Interviewer: What chemical problem does this site pose?

Designer: The target, an anti-sigma factor antagonist from Actinokineospora auranticolor, offers exposed hydrophobic side chains among acidic loops and basic helical positions. A binder has to cover greasy surface while accommodating both charges. All structures and binding effects here are computational predictions, not experimental measurements.

Interviewer: The target sequence is: MTNPLTITTGFGVHGDLIQAEGEIDLATAGELRDALDAVFATDHSSATVVVDLTGVTFMDSAGLSVLLRAAKRAKATGRQLTVAAIPAGPVRRVLDLSGLGTIFPVVDEPGTAPL

The starting binder, our first template, is: MSAKEELIEVIEELIEKAKKENSKRALALLIYGHSILTYYKRRKLKEEELKKLVKKLKEKFESESEEEVDELEDVDVEEVADNFEKLFEKYKNQ

Structure prediction before any mutation:
């Protein structure tokens, strides 16, 4: 049995948009990391990268590690990482329980990310 | 000792080191170790698979790496380590 994770990349009003649907754990986190690495490999400065996790049904600390890496890459390239997660959802729960949700802005929907 | 028991011991050492030494590197390894534990519990990893993951974690922990963990620069290490300790205790007792 595999843990499906679907990644869609594109551009939103705020810049690069990465959308994830499914489960993020040790087996699938690499897919999200690779997508984010590809975004940060482009020569953008001061642009916002929005990671839309509103379709994620499970996330553990493997997902936290990916988001922490992405936040470091954003800072290093002059960009802002913003995470979208539904209120009271699995992503919010992990961020709240860990205390790591303060490292980047977290919004309810990807369209509300700050510019 | 089973791979699960080894993982638990390494996680406990990482919690202690993160808190006692305010170690961001130990905290980063703790987050990774916790991801191994979560995955093991959810997917029933075979003993051999878990042993490989635990061995890799232990090698990183025993490394003399001085690499900075910039992503944790503004993090309250003790607070986050306490939070992971609480999460870990749930899995330890299941």

Tell me whether glutamate 71 to proline with valine 80 to lysine improves the binder's affinity.

Designer: No, predicted affinity drops. In the binder's loop, Pro71 keeps the contacts with target Leu68 and Lys72. On helix 4, Lys80 still touches target Leu100 and adds a hydrogen bond to the Gly99 backbone. Either the lost acid or the new charge beside a leucine could be responsible.

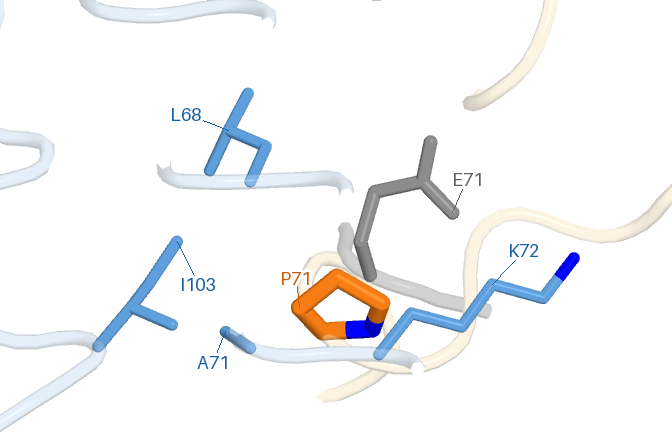
Glutamate 71 to proline near target Leu68 and Lys72, with the old side chain gray, the new orange and target residues blue. These views use one predicted model apiece and draw its polar contacts as dashes; the text goes by what most predictions agree on, which may be fewer bonds.

Interviewer: Would glutamate 71 to methionine with asparagine 83 to tyrosine strengthen the grip?

Designer: No, the modelled grip weakens. Met71 trades target Leu68 for Ala71. On helix 4, Tyr83 reaches target Leu97 but gives up asparagine's hydrogen bond to the Ser98 backbone, and binder Phe84 and Leu87 lose contacts. Neither substitution can be blamed alone.

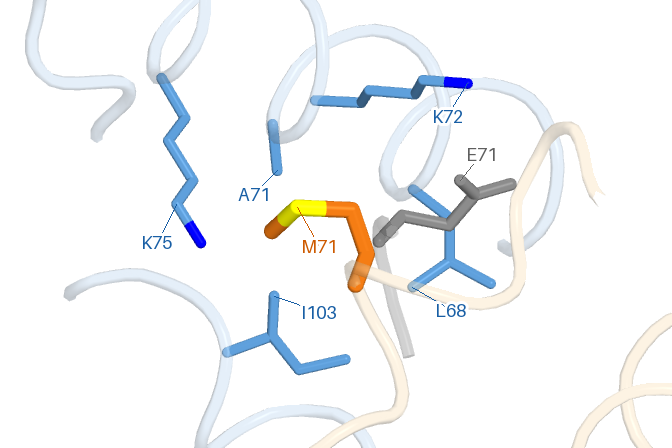
Glutamate 71 to methionine near target Leu68, Ala71 and Lys72.

Interviewer: Weaker or stronger: the binder with phenylalanine 84 to isoleucine?

Designer: Weaker, by prediction. The ring on helix 4 rests against target Ser61 and Ser98, whereas isoleucine makes no lasting contact. The shorter, branched side chain probably cannot span the gap.

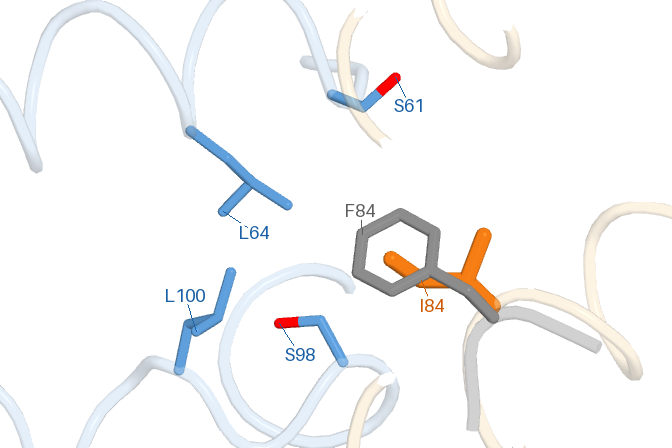
Phenylalanine 84 to isoleucine near target Ser61 and Ser98.

Interviewer: Is binding diminished with tyrosine 39 to arginine?

Designer: Yes, predicted binding is greatly diminished. Tyr39, on helix 2, lies across target Asp25, Leu26 and Ala27. Arginine keeps Leu26 and forms a salt bridge with Asp25, but loses Ala27, while binder Arg43 loses its bridge to target Glu23. This loop seems to suit a broad ring better than another charge.

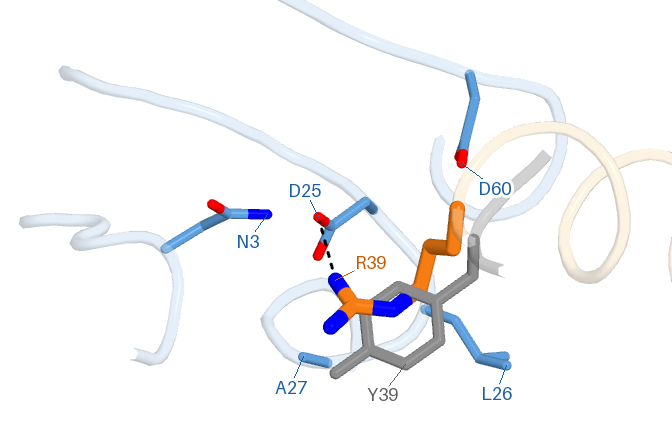
Tyrosine 39 to arginine near target Asp25, Leu26 and Ala27.

Interviewer: Does histidine 34 to phenylalanine improve affinity?

Designer: Yes, computed affinity improves, and this design becomes the template. His34 on helix 2 hydrogen-bonds to target Ser61, which phenylalanine only grazes, so the contacts don't explain the gain. A nonpolar ring may simply sit more comfortably here.

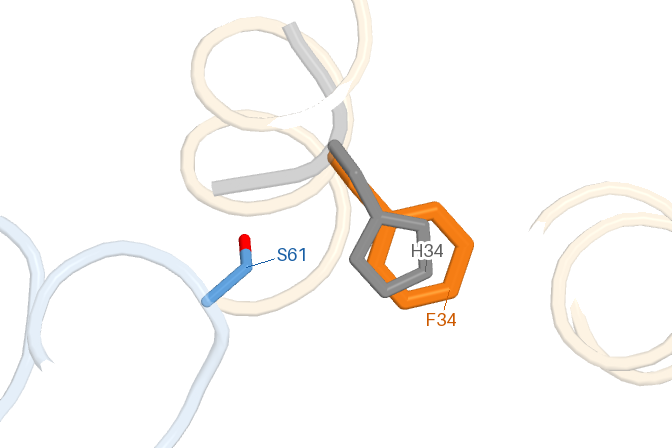
Histidine 34 to phenylalanine near target Ser61.

Interviewer: Would isoleucine 31 to alanine with phenylalanine 84 to tyrosine tighten the hold?

Designer: No, the predicted hold is much weaker. On helix 2, Ala31 keeps the backbone hydrogen bond to target Ser61 but no longer packs against it. Tyr84 keeps target Ser61 and loses Ser98. Both reduce nonpolar character, and their effects can't be separated.

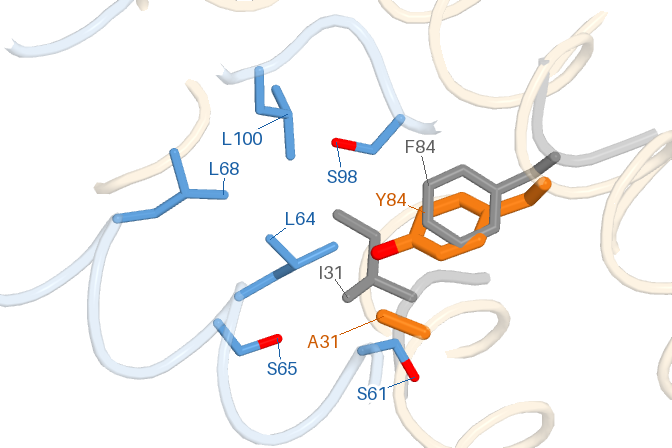
Isoleucine 31 to alanine and phenylalanine 84 to tyrosine near target Ser61 and Ser98.

Interviewer: Weaker or stronger with glutamate 71 to alanine?

Designer: Weaker in the model. Alanine still touches target Leu68 but no longer reaches Lys72. Glutamate's length and negative charge plausibly suit that basic neighborhood.

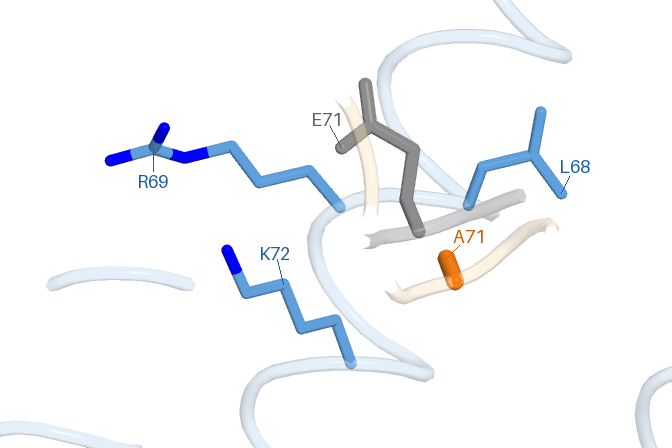
Glutamate 71 to alanine near target Leu68, Arg69 and Lys72.

Interviewer: Does arginine 42 to glutamine diminish binding?

Designer: Yes, computed binding falls sharply. From helix 2, Arg42 forms salt bridges with target Glu23 and Asp25 and leans on Phe58. Neutral glutamine keeps only Phe58. Binder Lys44 picks up both acids, evidently without compensating, and binder Arg43 loses its bridge.

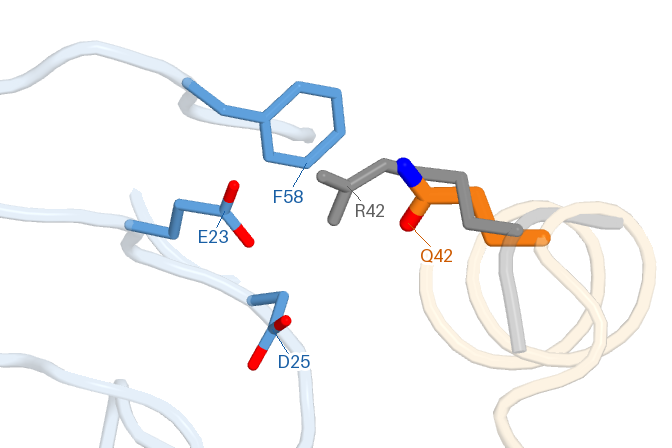
Arginine 42 to glutamine near target Glu23, Asp25 and Phe58.

Interviewer: Tell me whether glutamate 71 to proline, alone, improves affinity.

Designer: No, predicted affinity drops. Proline keeps target Lys72 but loses Leu68, and binder Asp70 slips off that lysine. Every replacement tried here removes the acid, which suggests the charge matters, though proline may also constrain the loop.

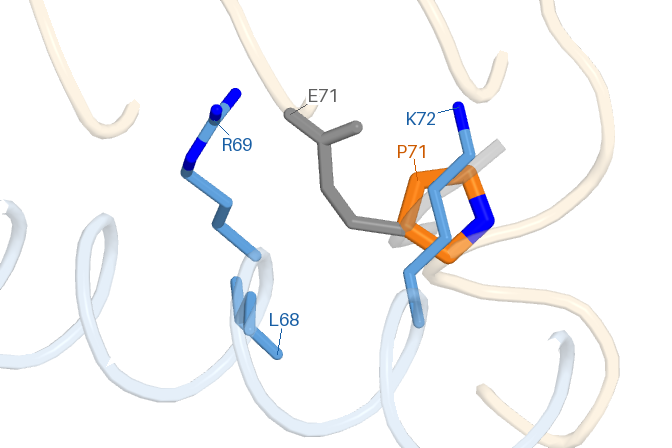
Glutamate 71 to proline near target Leu68, Arg69 and Lys72.

Interviewer: Would isoleucine 31 to tyrosine with asparagine 83 to leucine strengthen the grip?

Designer: No, it is predicted to weaken greatly. Tyr31 adds target Leu64 and Leu68 to its Ser61 contact, while Leu83 gains Leu97 but loses the hydrogen bond to the Ser98 backbone. Binder Val75 and Val80 come away from target Ile103 and Leu100, respectively. Crowding by the ring, the missing bond, or both could account for it.

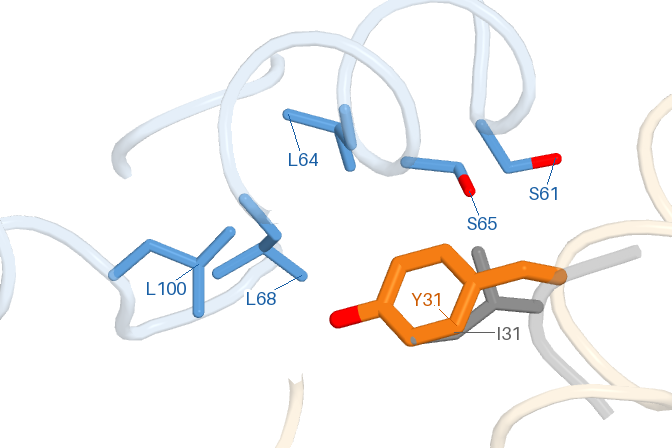
Isoleucine 31 to tyrosine near target Ser61, Leu64 and Leu68.

Interviewer: Weaker or stronger with arginine 42 to lysine?

Designer: Weaker, as modelled, though the loss is smaller than with glutamine. Lysine keeps the bridges to target Glu23 and Asp25 but leaves Phe58, and binder Arg43 again loses its bridge. Arginine's advantage is probably that it offers both a charge and a flat face for packing.

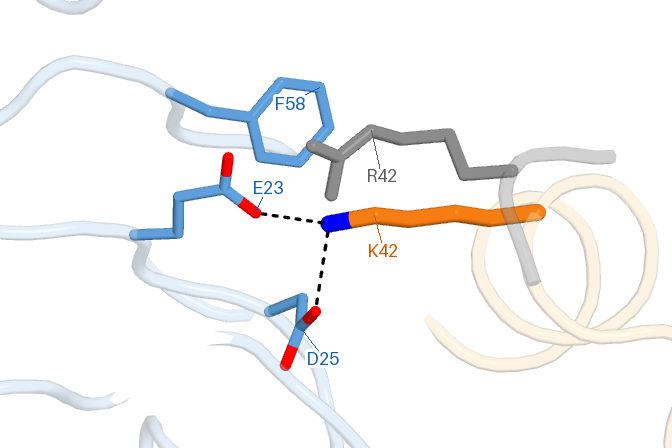
Arginine 42 to lysine near target Glu23, Asp25 and Phe58.

Interviewer: Is binding diminished with glutamate 68 to tryptophan?

Designer: Yes, diminished in the prediction. Neither side chain at this loop position holds a steady contact with the target. Losing a longer-range attraction to target Arg69 is one possible cause.

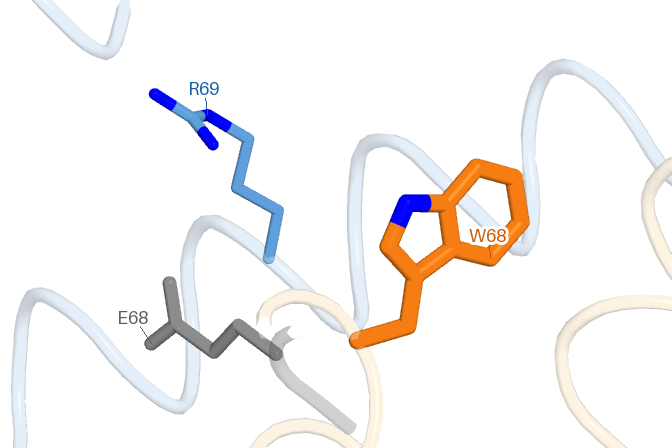
Glutamate 68 to tryptophan near target Arg69.

Interviewer: Does phenylalanine 34 to tryptophan improve affinity?

Designer: No, predicted affinity is about steady, and the template keeps Phe34. The larger ring makes fuller contact with target Ser61, while binder Arg42 loses its bridge to target Asp25. Either ring seems acceptable.

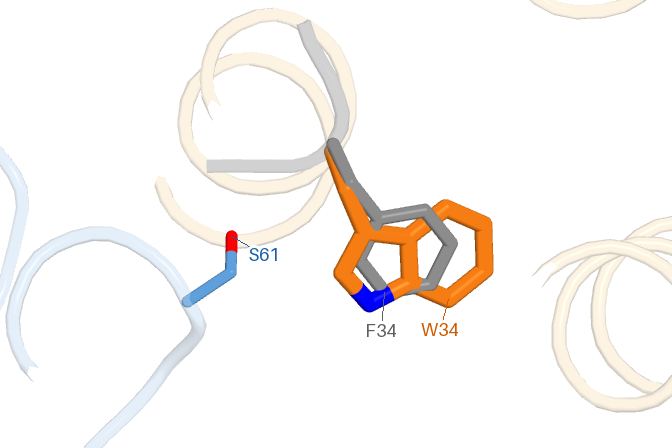
Phenylalanine 34 to tryptophan near target Ser61.

Interviewer: Would glutamate 73 to tyrosine strengthen the grip?

Designer: No, the computed grip weakens. In this template the loop's Glu73 has no steady partner. Tyrosine reaches target Leu68 and Ile103, but binder Asp70 loses target Lys72 and binder Glu71 loses Leu68. The ring seems to gain its place at its neighbors' expense.

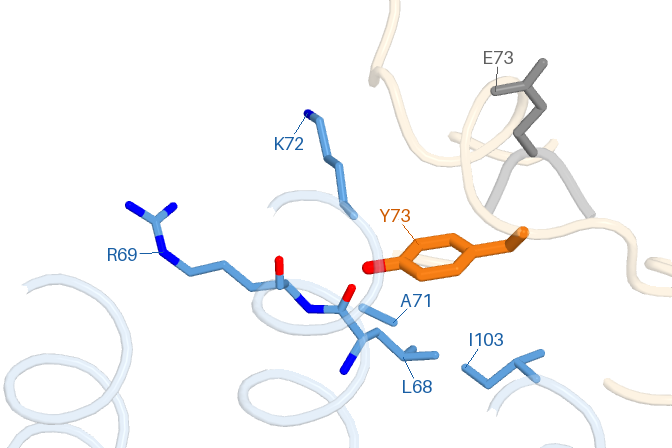
Glutamate 73 to tyrosine near target Leu68, Lys72 and Ile103.

Interviewer: Weaker or stronger: phenylalanine 34 to threonine with leucine 72 to aspartate?

Designer: Much weaker, by prediction. Thr34 touches target Ser61. In the binder's loop, Leu72 brushes target Leu68, whereas Asp72 only skims Lys75 and Ile103, and binder Glu71 loses Leu68. Removing two large hydrophobic groups may loosen the binder's own packing, but their shares are unknown.

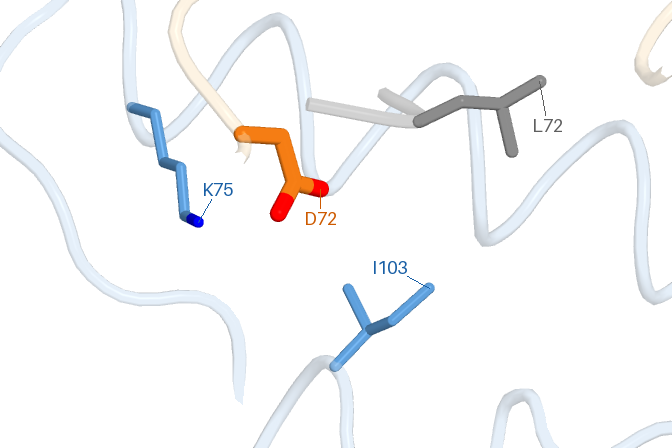
Leucine 72 to aspartate near target Lys75 and Ile103, with the old binder laid onto the new pose.

Interviewer: Is binding diminished by isoleucine 36 to methionine with glutamate 68 to glutamine?

Designer: Yes, modelled binding is diminished. Position 36 on helix 2 only grazes target Leu26 either way, and position 68 still has no steady partner, so contacts offer no explanation. As with tryptophan at 68, a negative charge is lost, but methionine could also contribute.

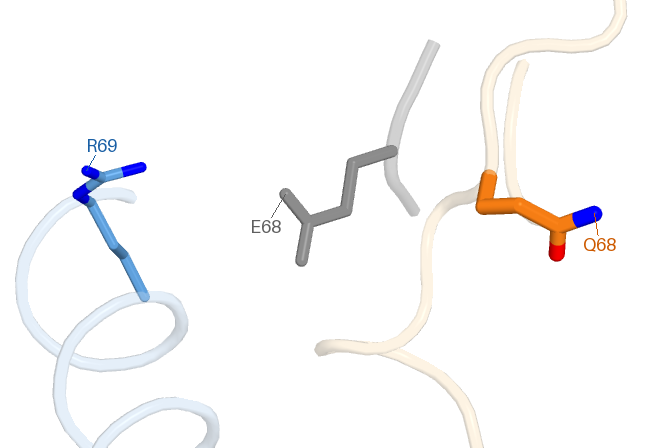
Glutamate 68 to glutamine near target Arg69.

Interviewer: Tell me whether isoleucine 31 to leucine with glutamate 73 to aspartate improves affinity.

Designer: Yes, predicted affinity improves, and both substitutions enter the template. Leu31 keeps the packing and backbone hydrogen bond at target Ser61. The shorter Asp73 forms a new salt bridge with target Lys72, and binder Thr38 gains target Phe58. This design alone can't divide the credit.

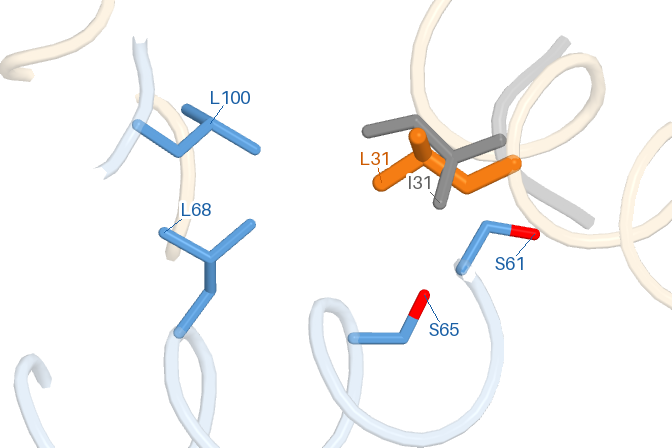
Isoleucine 31 to leucine near target Ser61, Ser65, Leu68 and Leu100.

Interviewer: Would serine 35 to alanine strengthen the hold?

Designer: No, computed binding stays roughly where it is, and Ser35 remains. Both residues on helix 2 touch target Ala62 and make a backbone hydrogen bond with Ser61, so the binder's hydroxyl appears dispensable.

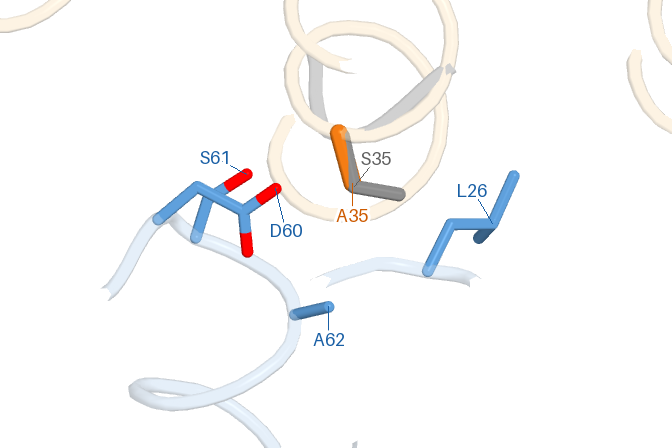
Serine 35 to alanine near target Ser61 and Ala62.

Interviewer: Weaker or stronger: leucine 31 to isoleucine with serine 35 to alanine?

Designer: Weaker in the prediction, although the contacts with target Ser61 and Ala62 are unchanged. Since Ala35 alone makes little difference, the loss points to Ile31. Leucine may fit better or favor the helix more than its beta-branched isomer.

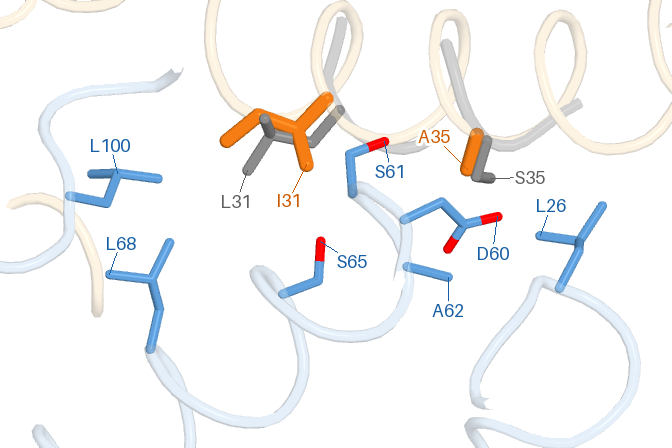
Leucine 31 to isoleucine and serine 35 to alanine near target Ser61 and Ala62.

Interviewer: Which design is best overall?

Designer: The template carrying Leu31, Phe34 and Asp73. Its predicted binding is far better than the starting binder's, and its interface is modelled with confidence.

Its sequence is: MSAKEELIEVIEELIEKAKKENSKRALALLLYGFSILTYYKRRKLKEEELKKLVKKLKEKFESESEEEVDELDDVDVEEVADNFEKLFEKYKNQ

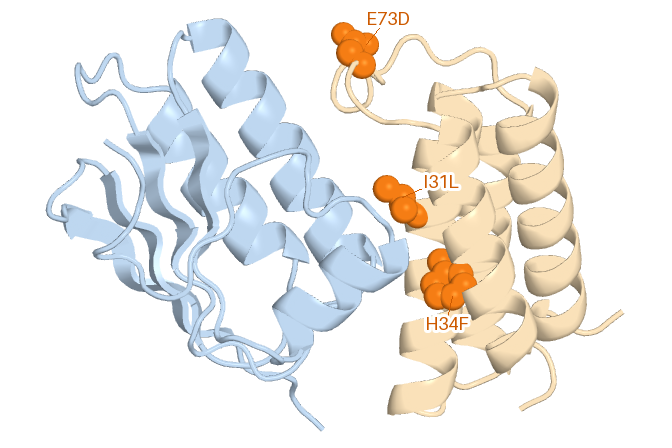
The final complex, with the target pale blue, the binder pale orange and side chains that differ from the start as orange spheres.

Interviewer: What does this target want from a binder?

Designer: On helix 2, the predictions favor Tyr39 across target Asp25, Leu26 and Ala27, and Arg42 against target Glu23 and Phe58, with binder Arg43 alongside. Around target Ser61 they favor leucine at 31, phenylalanine or tryptophan at 34, and a small residue at 35.

On helix 4, they favor Phe84 reaching target Ser61 and Ser98. Binder Val80 against target Leu100 and binder Asn83 bonded to the target's Ser98 backbone also look worth keeping, though both change only in paired substitutions. In the binder's loop, they favor acids at 68, 71 and 73, near the target's basic helix.

They argue against removing those acids, replacing the rings at 39 and 84, or adding bulk just to gain contacts, since a new contact can cost the neighbors theirs.